Mutating a minibinder against a ribonuclease P protein

The target is the ribonuclease P protein component from an Actinomycetes bacterium.

Target sequence: MPTSSLAPGRVRPVLRLRRSADIRAVLRRGRRRSGARVQVFVADGPEQASDQGVRVAFVAGRRVGGAVARNRAKRLMREAWRSLDVAEGSLDLVVMALPRAADGDMSVVRGDLVGCLSALDMKARSSAAFEFPA

Starting binder sequence: SDDEIDDLLKSIFYEVRSEHPGWSNEDMEDEVHRRFKERNPGIESDEILEAFSGAATSRFYEAALAQ

Here is the predicted structure of the unmutated complex.
């Protein structure tokens, strides 16, 4: 085992969608799918930023509750996303919390996220590094 | 309320369109976002983004911009 941290080859850095205008474009023009605790919006990424994979933003507004609930919802969505290996081309994704996003745990949020991605014709697999070895 | 946020977004959109009828949809949308933040300084960015994602607001913008 490495002497510092686990370094699995299947867990990829999360590419973030950061500019407000880019996030708004996904929200306005993207295809959308809602689960029980999250919504997913997806649009094609820009040609100039299409060097590998999916950029993602996590949004938790007032429907979720106060600051503590919103921060928990965003953490759960990030952890759920990080636990998945999504092999897609250049796409921009927004994961938005629904009112009950903070009530569940990462497993429930991940299930919703996978369901939404599947309905949007995106392939998502559990990261091999996230699953525990026997 | 959600209705109040939707009404304010629609009101700001009409202001921007009236003042800048030749702007692209992107430019109008950017200015709507800017004015919304200006007028609601206590609202976090995620709350504004959530409002933009609302089905009524999205349909309004699509219909208004298609005309």

All structures and outcomes here are computed predictions, not laboratory measurements.

Trial 1 makes I5A+L49S in the starting design, the first incumbent, and predicted affinity falls sharply. Binder Ile5 lies against target Arg62, and Leu49, in helix 3, against target Ile23 and Val59. The variant cannot be placed reliably. Both side chains shrink, and serine probably leaves a hydrophobic patch uncovered.

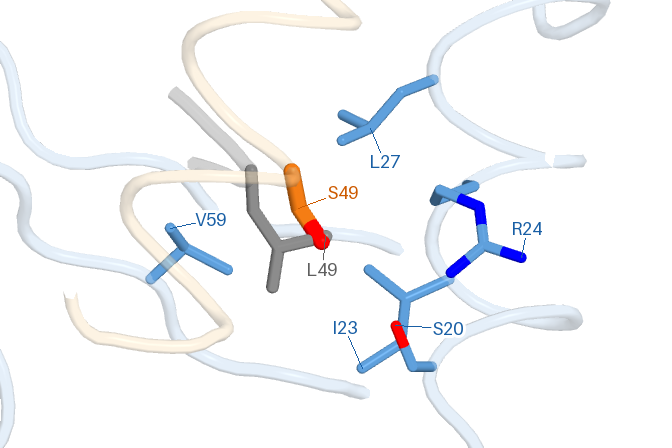
L49S overlaid on the incumbent's pose, with the old side chain gray, the new one orange and target residues, including Ile23 and Val59, blue. These views use one predicted model apiece and draw its polar contacts as dashes; the description keeps to bonds found in a majority of the models.

Trial 2, E44Y+F52N, is expected to hurt. The binder's loop residue Glu44 forms a salt bridge with target Arg70, and its Phe52 rests on target Arg24. The variant has no dependable pose; losing either the charge or the broad aromatic surface could be responsible.

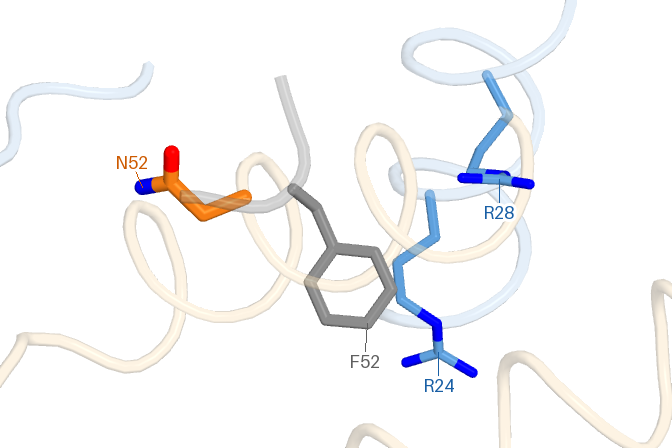
F52N overlaid on the incumbent's pose, near target Arg24 and Arg28.

With H33E in trial 3, predicted affinity rises greatly, and the variant becomes the incumbent. In binder helix 2, His33 hydrogen-bonds to target Ser20 and Arg24. Glutamate keeps the Ser20 bond and forms a salt bridge with Arg24, while binder Glu26 gains contact with target Ala21. A full negative charge probably suits the arginine better than a mostly neutral histidine does.

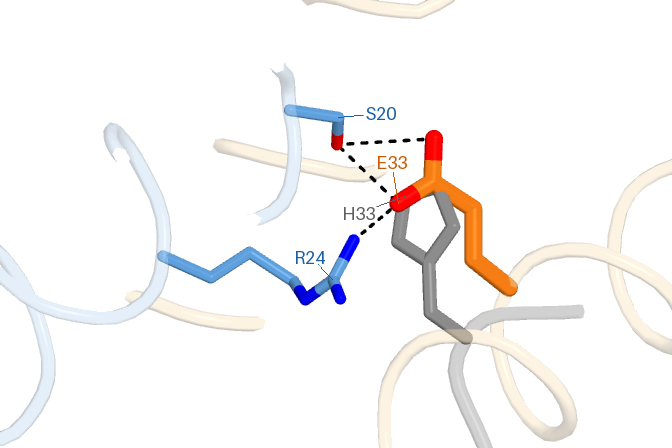
H33E with target Ser20 and Arg24.

Trial 4, D46Y+S53L, is predicted to be strongly deleterious. Binder Asp46 sits against target Val59 and Ala60, hydrogen-bonds to the Ala60 backbone and pairs with Lys74. Binder Ser53 nestles against target Leu27, Phe41 and Met96. No convincing complex emerges, perhaps because both sites become crowded and the charge pair is lost.

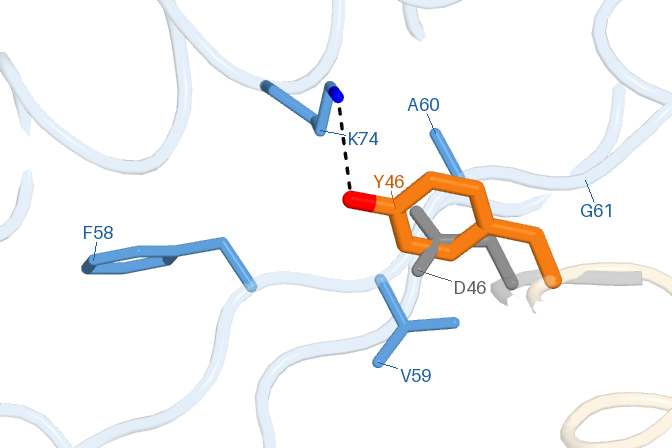
D46Y with target Val59, Ala60 and Lys74.

Trial 5 introduces E50F, and the modelled interface deteriorates markedly. Binder Glu50 lies along target Gly61 and Arg63 and hydrogen-bonds to the Arg62 backbone. Phenylalanine keeps the packing and reaches target Met96, but cannot make that bond. Although binder Glu47 now bonds to the Arg62 backbone instead, a carboxylate at position 50 seems worth more among these arginines than extra hydrophobic contact.

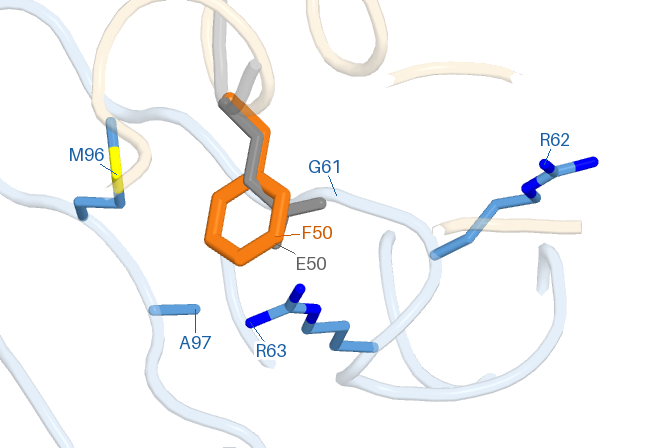
E50F with target Gly61, Arg62, Arg63 and Met96.

In trial 6, I5Y+E47K+E50N+S58T, predicted affinity falls steeply. Binder Ile5, Glu47 and Glu50 all meet target Arg62, whereas binder Ser58 has no lasting contact. The variant's placement is uncertain, but removing two acids and adding a lysine beside arginines is a plausible cause.

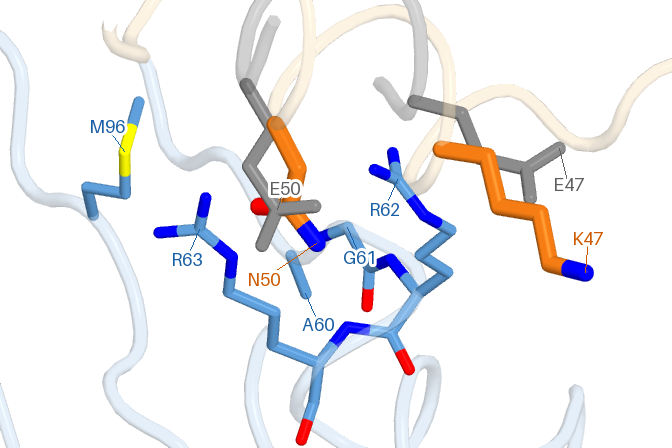
E50N and E47K overlaid on the incumbent's pose, near target Arg62 and Arg63.

Trial 7, E26N+E33W, is expected to hurt badly. It replaces the binder glutamates that meet target Ala21, Ser20 and Arg24, and yields no trustworthy pose. Given trial 3, losing the salt bridge to Arg24 is the likelier culprit, though neither mutation is tested alone.

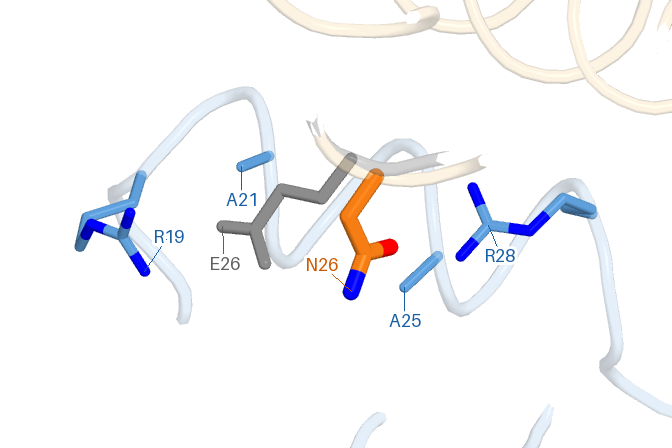
E26N overlaid on the incumbent's pose, near target Arg19, Ala21 and Arg28.

Trial 8 makes S53A+G54N; the modelled interface improves, and both are carried forward. Binder Ala53 keeps serine's packing against target Leu27, Phe41 and Met96, although a backbone hydrogen bond to Arg32 is absent from this model. Binder Asn54 grazes target Arg63 where glycine had no steady partner, and binder Glu26 loses its packing on target Ala21. A methyl group may suit the nonpolar patch better than a hydroxyl, but either mutation could supply the gain.

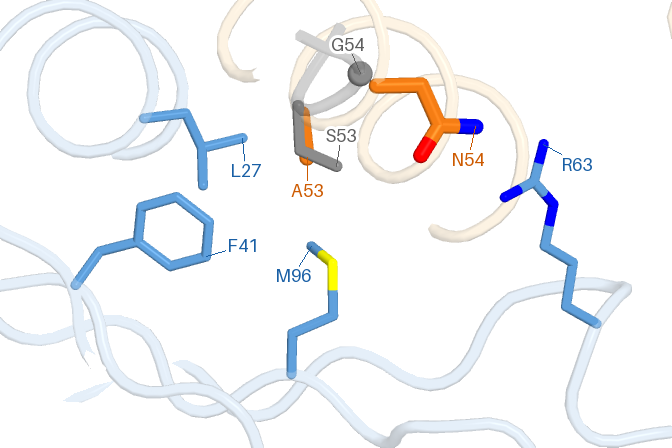
S53A and G54N with target Leu27, Phe41, Arg63 and Met96.

Trial 9 makes E26K+E44G+F52S+A56L, and predicted affinity falls a long way. Binder Lys26 touches target Ala21 but brings its positive charge close to Arg19. Binder Gly44 loses the salt bridge to target Arg70, Ser52 loses the packing on target Arg24, and Leu56 finds no stable contact. Binder Leu49 gains contacts while Ile5, Asn25 and Glu29 lose some. Repulsion and the lost arginine interactions probably add up.

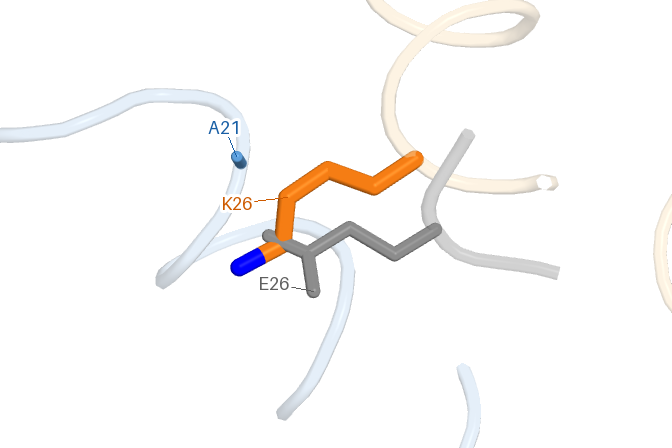
E26K with target Ala21.

Trial 10, N25P+T57S, is predicted to be beneficial and gives the next incumbent. Binder Pro25 rests on target Arg28 as asparagine did, while Ser57 only brushes target Arg32, against which threonine packed. These contacts do not explain the gain; proline might steady the start of helix 2.

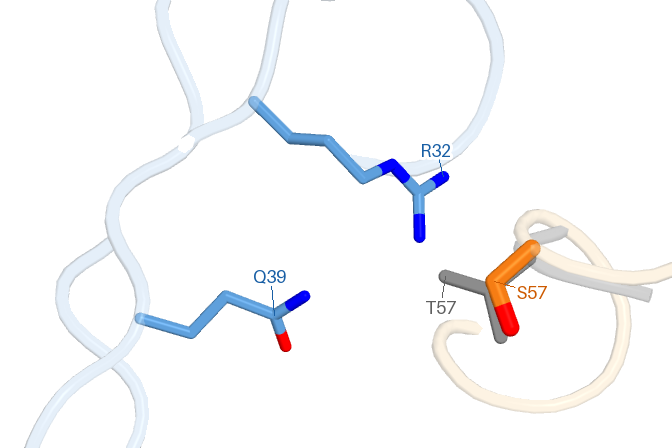
T57S with target Arg32 and Gln39.

With E26K+E44A+A53D+L65E in trial 11, the modelled interface deteriorates severely. Binder Glu26 and Leu65 make only glancing contacts, but Glu44 pairs with target Arg70, and Ala53 faces target Leu27 and Met96. Without a reliable pose the cause is uncertain, though burying aspartate in a hydrophobic patch and giving up a salt bridge should both be costly.

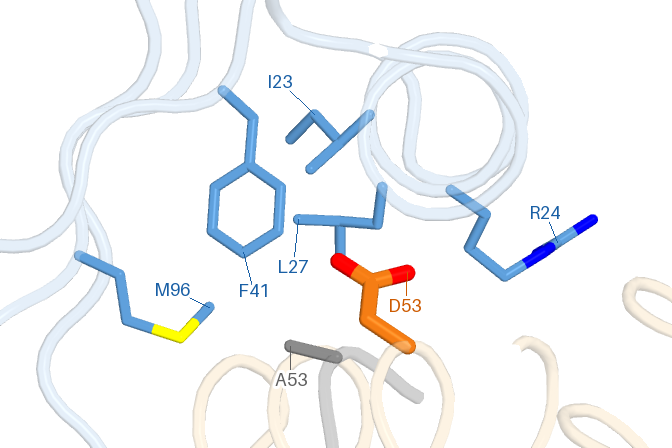
A53D overlaid on the incumbent's pose, near target Leu27, Phe41 and Met96.

Trial 12, P25K+E33Q, is predicted to be highly deleterious. The variant finds no well-defined position. Glutamine at binder position 33 could still hydrogen-bond to target Ser20 but cannot form a salt bridge with Arg24, and lysine in place of Pro25 may repel target Arg28.

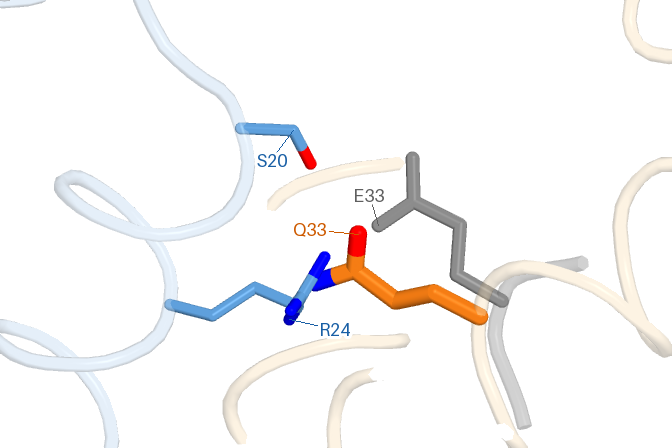
E33Q overlaid on the incumbent's pose, near target Ser20 and Arg24.

Trial 13 combines D46Y+L49M, and predicted affinity falls heavily. Binder Asp46 and Leu49 both touch target Val59, and the variant cannot be positioned with confidence. D46Y also appears in trial 4, which casts suspicion on losing aspartate's bonds to target Ala60 and Lys74, without clearing the methionine.

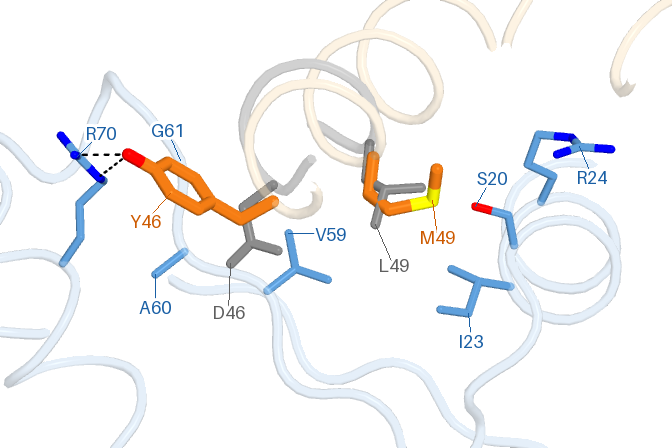
D46Y and L49M with target Ile23, Val59, Ala60 and Arg70.

Trial 14, I5M, is predicted to be neutral, so the incumbent stays. Methionine lies against target Arg62 as isoleucine does, suggesting that this helix 1 position accepts a different nonpolar side chain of similar size.

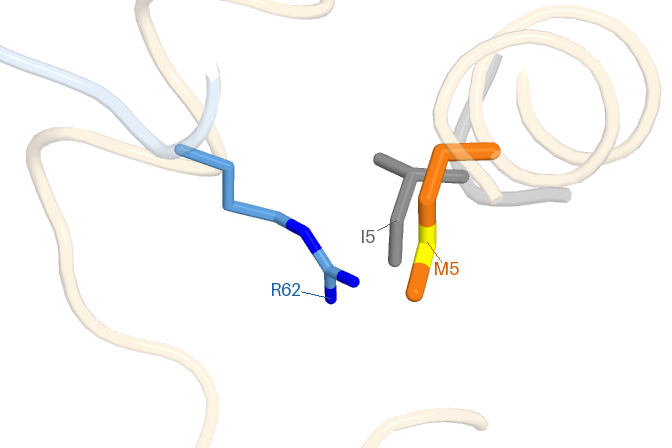
I5M with target Arg62.

Trial 15, F36L+S45I, is expected to help, and both mutations join the incumbent. Binder position 36 has no persistent target contact before or after, and Ile45 adds only a light touch on target Ser20. The contacts say little about why; the effect may lie within the binder's own fold.

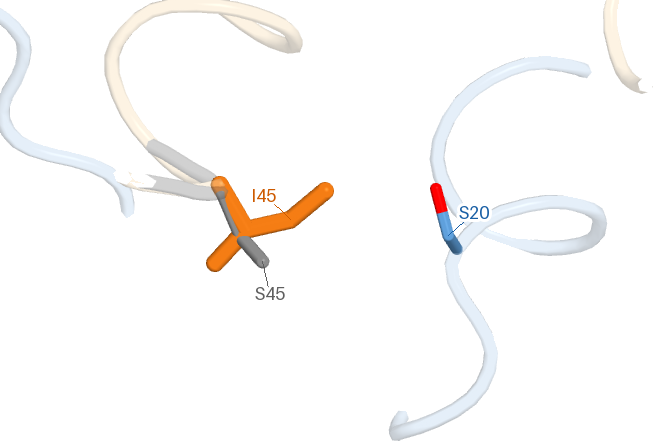
S45I with target Ser20.

In trial 16, D6N+D7A+F60W+A64V, predicted affinity rises, and all four are kept. None of these positions in binder helices 1 and 4 engages the target steadily, before or after, but binder Leu65 now settles against target Arg28. A shift in helix 4 is a possible explanation, with no single mutation earning the credit.

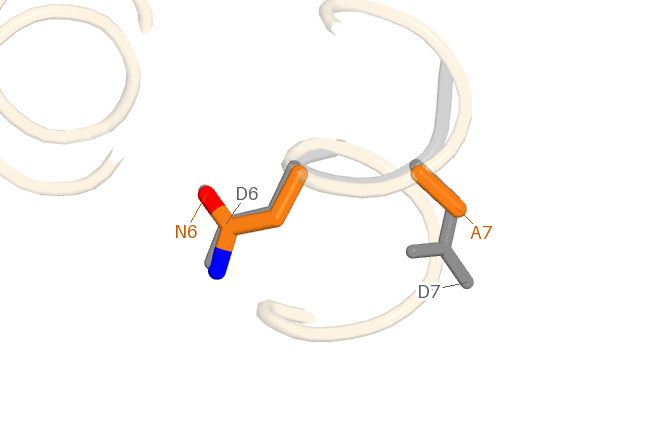
D6N and D7A, with no target residue near enough to draw.

Trial 17 makes E29W+D46M+E50D+L65D, and the modelled interface deteriorates drastically. Binder Glu29 forms salt bridges with target Arg24 and Arg28, and Asp46 with target Lys74; both lose their charge. Shortening Glu50 may put the target's Arg62 backbone out of reach, and replacing Leu65 may disturb packing on target Arg28. No credible pose is available to separate these effects.

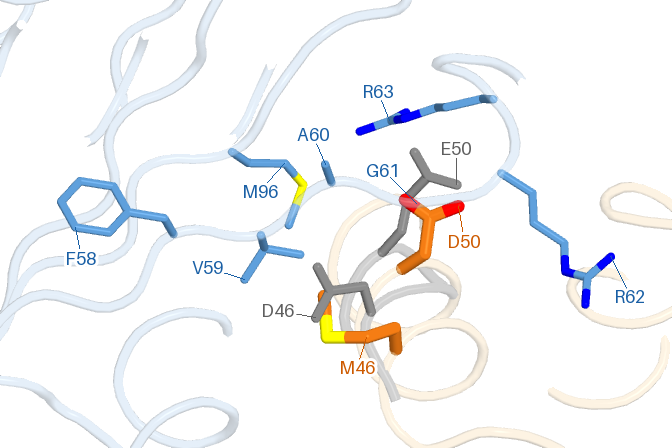
E50D and D46M with target Val59, Ala60, Arg62 and Arg63.

The best design is the incumbent from trial 16, with predicted affinity far above the start and a confidently modelled interface. It carries D6N+D7A+N25P+H33E+F36L+S45I+S53A+G54N+T57S+F60W+A64V.

Final binder sequence: SDDEINALLKSIFYEVRSEHPGWSPEDMEDEVERRLKERNPGIEIDEILEAFANAASSRWYEAVLAQ

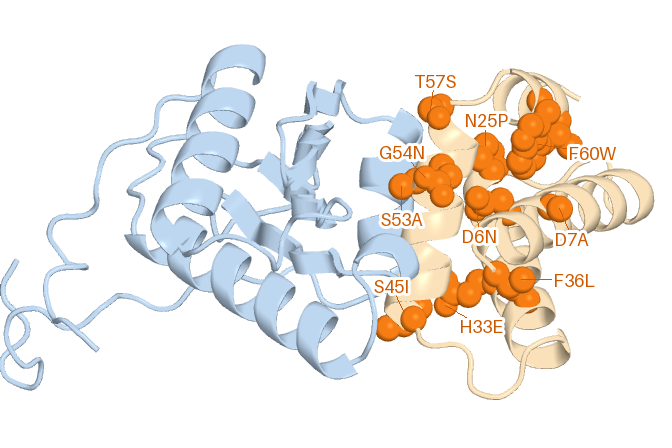
The final complex, with the target pale blue, the binder pale orange and side chains that differ from the start as orange spheres.

The predictions favor a binder that meets this arginine-rich site with acids around a compact hydrophobic center. On binder helix 2, Glu29, Asp30 and Glu33 surround target Arg24, and glutamate at 33 is the one gain traced to a single mutation. Binder Glu44, Asp46 and Glu47 pair with target Arg70, Lys74 and Arg62, respectively, while Asp46 and Glu50 hydrogen-bond to the target backbone at Ala60 and Arg62.

For packing, the models favor leucine at binder position 49 against target Ile23 and Val59, and a small, uncharged residue at 53 against target Leu27, Phe41 and Met96. Binder Phe52 covers target Arg24, and binder Pro25, Tyr61 and Leu65 gather on target Arg28. Phenylalanine at 50 is disfavored on its own. The other warnings come from combined mutations and are less certain: avoid removing the acids at binder positions 33, 44 and 46, placing lysine at 25, 26 or 47, shrinking 49 or 52 to polar residues, or putting bulk or charge at 53.